Engineer: The target is the ATP synthase epsilon chain of Wigglesworthia glossinidia brevipalpis: MNNKFYQLTVISAENFIFSNLVKKSNITGSEGNLGILPGHAPLITKIKPGLIHIISSKNIEEYIYLSGGILEINSNVVTVLADTAIRGKEIDEKKAIESKKNAEELILKSKERHEYIRAVIELSKAIAKLRVCKLSNK

The starting antibody Fv, with heavy (HC) and light (LC) chains each numbered sequentially, is: VH: EVQLVQSGAEVKKPGSSVKVSCKASGGTFSNYILSWVRQAPGQGLEWMGAIFPKFGTANYAQKFQGRVTITADESTSTAYMELSSLRSEDTAVYYCARQLGSPTELAYWGQGTLVTVSS VL: NFMLTQPHSVSESPGKTVTISCTRSSGDIGDYYYQWYQQRPGSAPTTVIYEDSKRPSGVPDRFSGSIDSSSNSASLTISGLKTEDEADYYCQSSDDSGTNAIFGGGTKLTVL

Co-folded model of the target and the binder:
């Protein structure tokens, strides 16, 4: 097996998002950022809304928004099973700005804890999408 | 070593459906993307779509969107491709192929299944 | 989307060298991986080159693959040509996400 690269696959219940050989990636985990290099120890963990930063074996850099899901690392095969995922170049920035504004309004108007919590989660998702847009346009 | 064994040849009428199976042996099935590729007589290879068996997610070429359904059964290590509303131009050999490390590298191929669509 | 363009046919004598081209219509050739498949009549395709230039076990070293940025093309080169090399050859790459396969139109190699 080539120790310079590993296979990374990002799949949601709805779509294939990304599949390539990569030399490294960095993903938001439940306890912070996780850097993934070839030979990483086996791991299964939940992931929060955020992103994955990918550097391919051909040195192509990409950012993918993740709404959350599961990261599985086993030998040189890394799989992200996402609830939703969007490649940065495919994110609708205007829609993400609107979603952010709507979530902020709901936070201010929420009268119950469960409504407030949902609105905070939606805000977190919108902010993550906007960050991925900004990073992808550099 | 991975082996892919497909179901036998079929003769179908226009407007009907066909479902081709592809049974994998000799390796892990669930964690590898499996593609379907067809080849009309005297023509080149045409990718139809793929499935990630563990999650059940399928991806389709735009040309076949709406007519093809790709599924997998982890318990039998078998993938299926169903093509509906058959036309004479769907006459082809249908291959399953399993991806390996590099993107869309089709390392292992089934023997092919001839589907003939005629009135 | 993009296309992979191959010559329809090539021919060469036994013992000589042949090169089959595969030109990418858009995007940088160096940003993607290229595979080459050999298909003999009545048989499934088999891989002769993957990841631009690597050979699977059992493929002779007279098969080689390369990419060239100036022509935006991938190439399969077969040296010491043998009559058993007479087959159709397909180049293949992926879209930029790595999720959709794209094939060239294929090249018939005749060994005269």
């Amino acid at each position: 097996m080539n120790n310079k690269f590993y296979q990374l696959t990002v799949i949601s219940a709805e779509n294939f998002i990304f599949s390539n050989l990569v030399k490294k990636s960095n993903i938001t985990g439940s306890e912070g950022n996780l850097g993934i290099l070839p030979g990483h120890a086996p791991l299964i963990t939940k992931i929060k809304p955020g992103l994955i930063h990918i550097i391919s074996s051909k040195n192509i850099e990409e950012y993918i928004y993740l709404s959350g899901g599961i990261l599985e690392i086993n030998s040189n095969v890394v799989t992200v099973l996402a609830d939703t995922a969007i490649r940065g170049k495919e994110i609708d920035e205007k829609k993400a700005i609107e979603s952010k504004k709507n979530a902020e309004e709901l936070i201010l108007k929420s009268k119950e804890r469960h409504e407030y919590i949902r609105a905070v989660i939606e805000l977190s998702k919108a902010i993550a999408k906007l960050r991925v847009c900004k990073l992808s346009n550099k | 070593e991975v082996q892919l064994v497909q179901s036998g040849a079929e003769v179908k009428k226009p407007g009907s459906s066909v479902k081709v199976s592809c049974k994998a042996s000799g390796g892990t099935f669930s964690n590898y993307i499996l593609s379907w590729v067809r080849q009309a007589p005297g023509q080149g290879l045409e990718w139809m779509g793929a499935i990630f068996p563990k999650f059940g997610t399928a991806n389709y070429a735009q040309k076949f969107q709406g007519r093809v359904t790709i599924t997998a059964d982890e318990s039998t290590s078998t993938a299926y491709m169903e093509l509906s509303s058959l036309r004479s131009e769907d006459t082809a050999v249908y291959y399953c192929a399993r991806q390996l490390g590099s993107p869309t590298e089709l390392a292992y191929w089934g023997q092919g299944t001839l589907v003939t669509v005629s009135s | 989307n993009f296309m992979l363009t191959q010559p329809h046919s090539v021919s060469e004598s036994p013992g000589k060298t042949v090169t089959i081209s595969c030109t990418r219509s858009s995007g940088d050739i160096g940003d993607y991986y290229y595979q080459w498949y050999q298909q003999r009549p009545g048989s499934a395709p088999t891989t002769v080159i993957y990841e631009d230039s690597k050979r699977p076990s059992g493929v002779p070293d007279r098969f080689s693959g390369s990419i060239d940025s100036s022509s935006n093309s991938a190439s399969l080169t077969i040296s010491g040509l043998k009559t058993e090399d007479e087959a159709d050859y397909y180049c293949q790459s992926s879209d930029d996400s790595g999720t959709n396969a794209i094939f060239g139109g294929g090249t018939k190699l005749t060994v005269l």

Analyst: All structures and binding outcomes here are computed, not measured.

Engineer: Would you keep LC G30W or drop it?

Analyst: Drop it; predicted binding suffers badly. The glycine only grazes target K58, while tryptophan hydrogen-bonds to it through the backbone. Despite some gains elsewhere, HC A50 loses target F16 and LC S97 loses target R87. A bulky ring may distort a loop that needs glycine's flexibility.

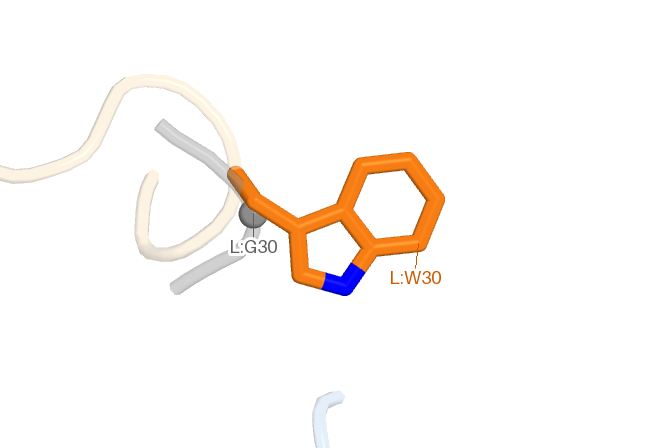
LC G30W, with no target residue near enough to draw; close-ups show old side chains gray, new ones orange and target residues blue. The close-ups each come from a single predicted structure, whose polar contacts are dashed; a bond that most other predictions lack is treated as absent in the text.

Engineer: Is the interaction likely to be reinforced by LC Y32G with LC Y33T?

Analyst: No, it is predicted to stay as is. LC 32 keeps its backbone hydrogen bond to target K58. LC 33 gives up packing against target L21 and K58 and a hydrogen bond to S57. New bonds from HC Q99 and S102 to target Q7 and N20 may compensate.

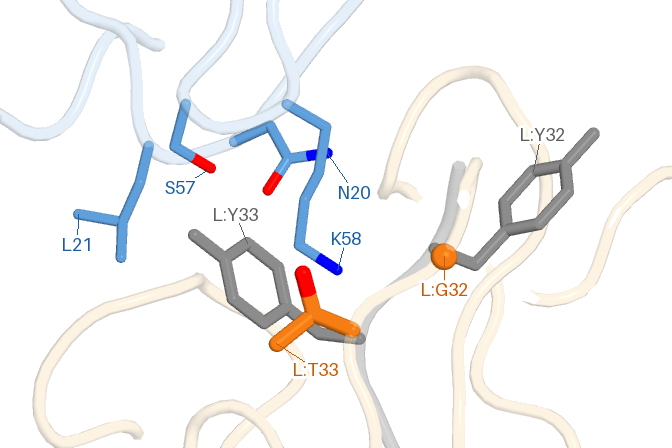
LC Y32G and Y33T beside target N20, L21, S57 and K58.

Engineer: Pick the word for binding with HC P103S: stronger or weaker?

Analyst: Neither; the predictions are about equal. Proline rests against target N20, which serine only brushes. Neighbouring HC S102 gains a backbone hydrogen bond to target Q7, possibly offsetting that loss. The starting design remains the reference.

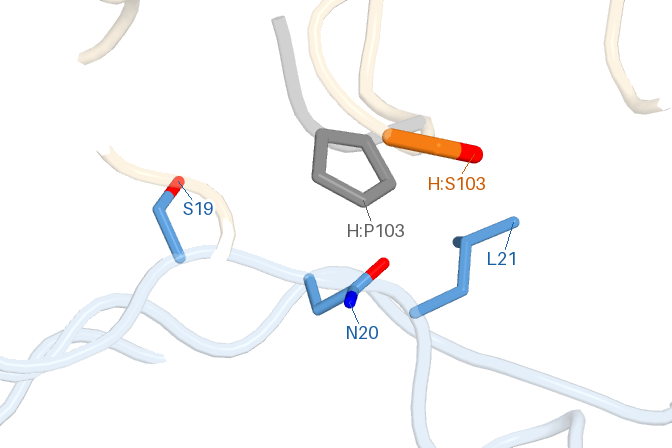
HC P103S beside target S19, N20 and L21.

Engineer: Keep or drop HC F52L with HC S102I?

Analyst: Either way; modelled binding hardly shifts, so the reference stands. Leucine retains target F16 but loses I11 and T79. Isoleucine lies against target Q7 and L21 and bonds to Q7 through its backbone, where serine made little contact. The effects may cancel.

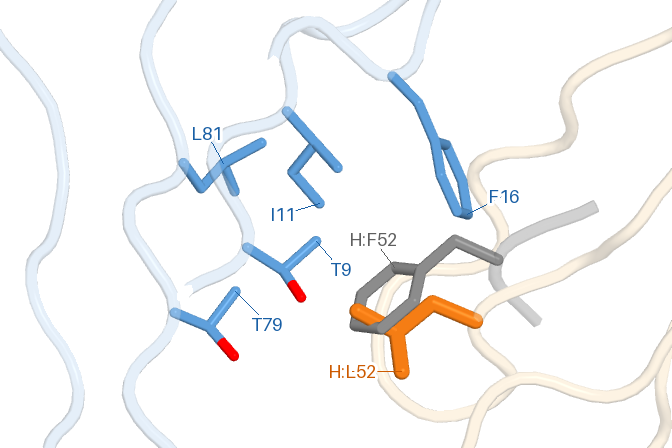
HC F52L among target T9, I11, F16, T79 and L81.

Engineer: Should HC I51Y with LC D31M reinforce the interaction?

Analyst: No, it is predicted to be undermined. The antibody adopts a different pose: LC 31 leaves target I60 for P49, G50, S124 and A128, and HC 51 loses its faint contact with target F16. Either mutation could be responsible.

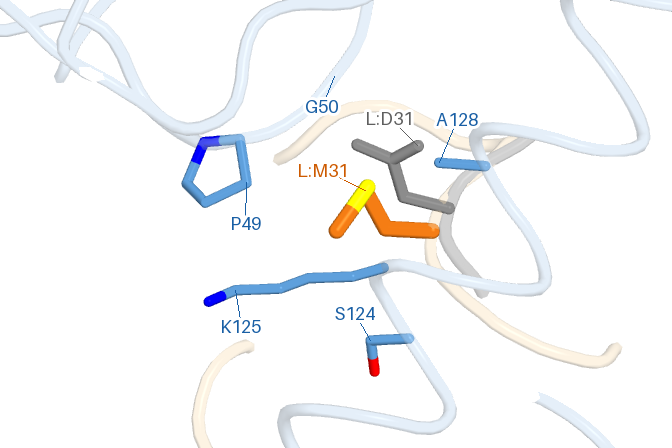
LC D31M near target P49, G50, S124 and A128, with the old binder laid onto the new pose.

Engineer: Stronger or weaker with LC G30Q?

Analyst: Probably weaker, by prediction. Glutamine turns a glancing contact with target K58 into a backbone hydrogen bond, but HC contacts with target I11, S12 and F16 disappear. Since tryptophan also fares poorly, losing glycine may matter beyond the added bulk.

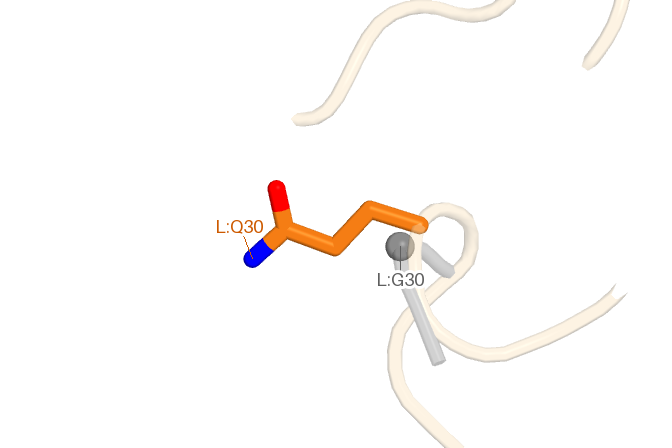
LC G30Q, with no target residue near enough to draw.

Engineer: Would you keep HC F55I with HC N59Y?

Analyst: Drop it; expected binding suffers greatly. In the reference, HC F55 covers target I11, S12, A13 and L81, and HC N59 meets target F16. This design cannot be placed reliably, so its contacts are unknown. Losing one ring or crowding in another might explain it.

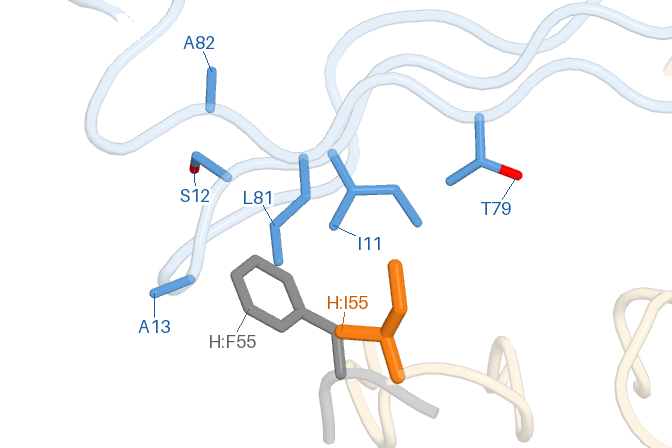
HC F55I with target I11, S12, A13, T79 and L81.

Engineer: Is HC T57I with LC S97Y likely to reinforce the interaction?

Analyst: Yes, slightly, in the prediction, and this becomes the reference. HC 57 loses its hydrogen bond to the backbone of target S12 but adds A13 to its contacts with I11, N15 and F16, a largely nonpolar patch suited to isoleucine. LC 97 keeps its backbone bond to target S19 and its contact with R87, while the ring also reaches F18 and E62. LC D96 loses its salt bridges to target R87 and K89, perhaps limiting a gain that neither mutation can claim alone.

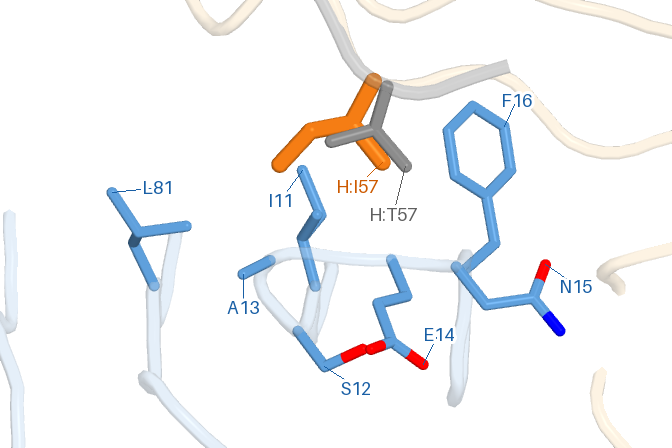
HC T57I among target I11, S12, A13, N15 and F16.

Engineer: Which word fits LC Y32G alone, stronger or weaker?

Analyst: Weaker, as modelled. The backbone hydrogen bond to target K58 survives, so the local contact doesn't explain it. Tyrosine may help hold the loops in place, since LC Y97 loses target E62 and LC T99 loses target I17.

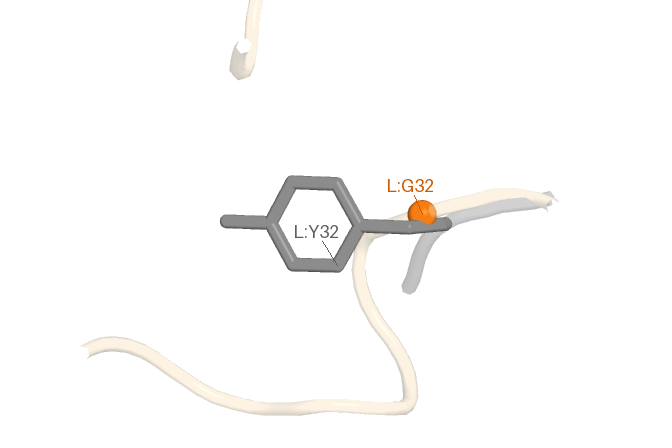
LC Y32G, with no target residue within drawing range.

Engineer: Keep or drop HC I33Y with LC G30R?

Analyst: Drop it; predicted binding falls sharply. In the reference, HC I33 sits against target F16 and the LC G30 backbone bonds to target K58. No dependable arrangement emerges for the new design. Tyrosine might crowd F16, and replacing that glycine is already suspect, but the effects cannot be separated.

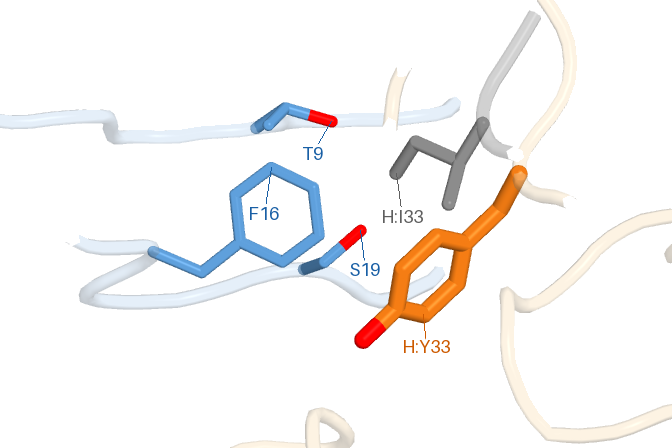
HC I33Y with target T9, F16 and S19.

Engineer: Is LC Y33T alone likely to reinforce the interaction?

Analyst: Yes, a slight gain is predicted, making this the reference. Tyrosine contacts target L21, S57 and K58 and hydrogen-bonds to S57, whereas threonine only skims S57 and K58. LC E51 now reaches target L21, perhaps using the vacated space, though the contacts don't clearly explain the gain. It may also be that LC Y33T masks the cost of LC Y32G when they are paired.

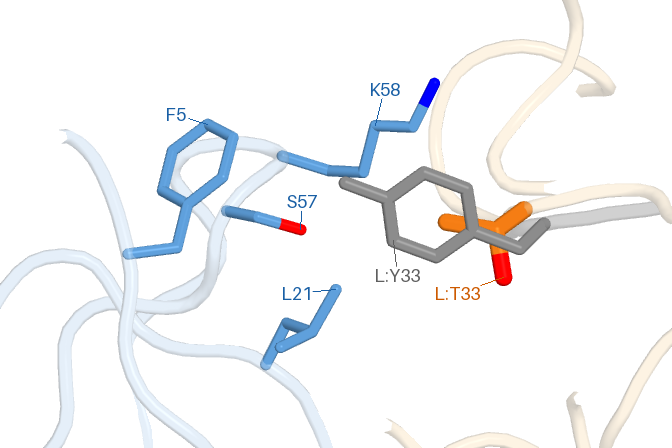
LC Y33T beside target F5, L21, S57 and K58.

Engineer: Stronger or weaker with HC P103V and LC Y97K?

Analyst: Much weaker, the prediction says. Valine keeps proline's contact with target S19, adds a backbone hydrogen bond there and reaches F16. Lysine, however, loses tyrosine's packing against target F18, E62 and R87 and its backbone bond to S19, making only a backbone bond to R87. A positive charge near target R87 and K89 may be unfavourable, although valine could share the blame.

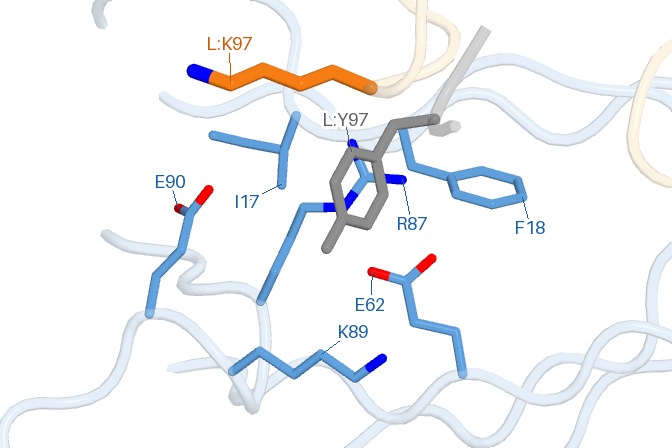
LC Y97K among target F18, E62, R87 and K89.

Engineer: Would you keep HC F52L with HC F55Y?

Analyst: Keep it; predicted binding improves, and this is the new reference. Leucine holds target F16 while releasing T9, I11 and T79. Tyrosine preserves the ring's contacts with target I11, T79 and L81 and adds a hydrogen bond to E72, whose carboxylate suits a hydroxyl. That bond plausibly helps, but no design isolates either mutation.

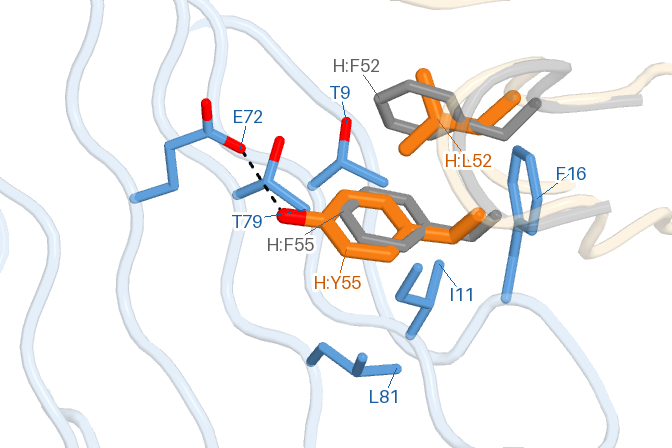
HC F52L and F55Y with target I11, F16, E72, T79 and L81.

Engineer: Should LC G98L reinforce the interaction?

Analyst: No, it is expected to be severely undermined. Glycine hardly meets target S19 and N20. Leucine presses against target F18 and N20 and takes over the backbone bond to S19, while LC Y97 loses that bond and its hold on target F18 and E62. The new side chain seems to displace its neighbour.

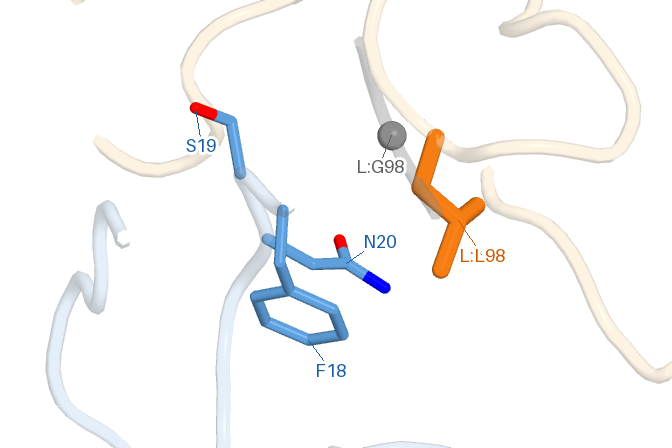
LC G98L beside target F18, S19 and N20.

Engineer: Stronger or weaker with the reversions LC T33Y and LC Y97S?

Analyst: Neither; computed binding is about equal, and the reference stays. LC Y33 regains target L21, K58 and the hydrogen bond to S57. LC S97 gives up target F18 and E62 but keeps S19 and R87, and LC D96 recovers its salt bridge to target K89. These look like comparable alternatives.

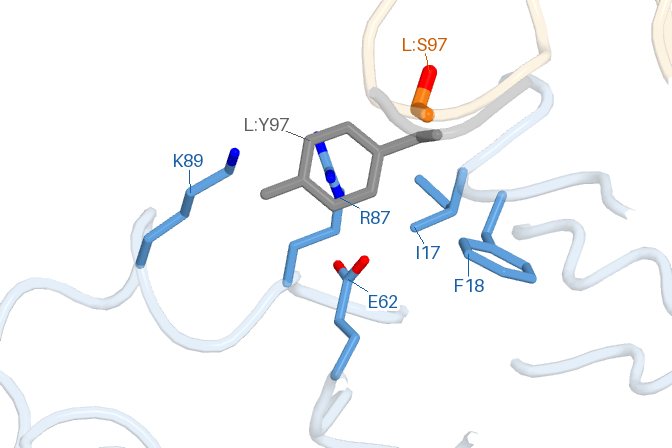
LC Y97S among target F18, E62, R87 and K89.

Engineer: Which design is best overall?

Analyst: The one carrying HC F52L, F55Y and T57I with LC Y33T and S97Y. Its interface is confidently modelled, and its predicted binding is far better than the starting design's: VH: EVQLVQSGAEVKKPGSSVKVSCKASGGTFSNYILSWVRQAPGQGLEWMGAILPKYGIANYAQKFQGRVTITADESTSTAYMELSSLRSEDTAVYYCARQLGSPTELAYWGQGTLVTVSS VL: NFMLTQPHSVSESPGKTVTISCTRSSGDIGDYTYQWYQQRPGSAPTTVIYEDSKRPSGVPDRFSGSIDSSSNSASLTISGLKTEDEADYYCQSSDDYGTNAIFGGGTKLTVL

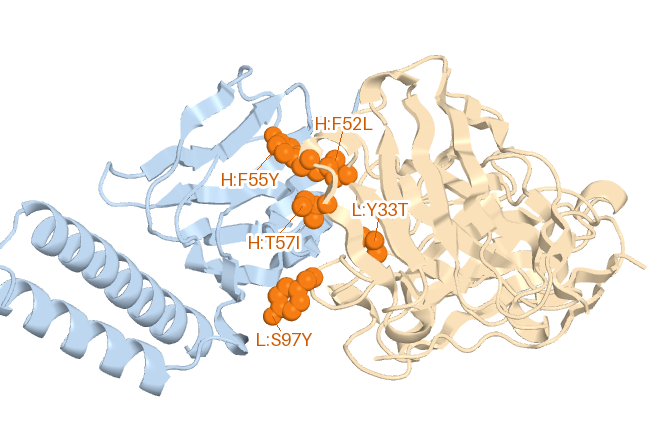
The final complex, with the target pale blue, the binder pale orange and side chains that differ from the start as orange spheres.

Engineer: What does this target want from a binder?

Analyst: The predictions favour mostly nonpolar cover over the strands around target I11 and F16. HC I33, L52, I57 and N59 and LC T99 surround F16. At HC 55 they favour an aromatic ring over target I11, T79 and L81, with tyrosine also bonding to target E72, the salt-bridge partner of HC K54.

At LC 97, serine or tyrosine serves, each keeping the backbone bond to target S19. Target K58 takes a salt bridge from LC D52 and a backbone bond from LC Y32, while LC 33 can be small.

The predictions argue against replacing the glycines at LC 30 and 98, or stripping LC Y32 to glycine on its own. LC Y97K and HC I33Y, F55I and N59Y also look risky, though each appears only alongside another mutation. Above all, they disfavour new contacts that come at the cost of the backbone pairing between LC 97 and target S19.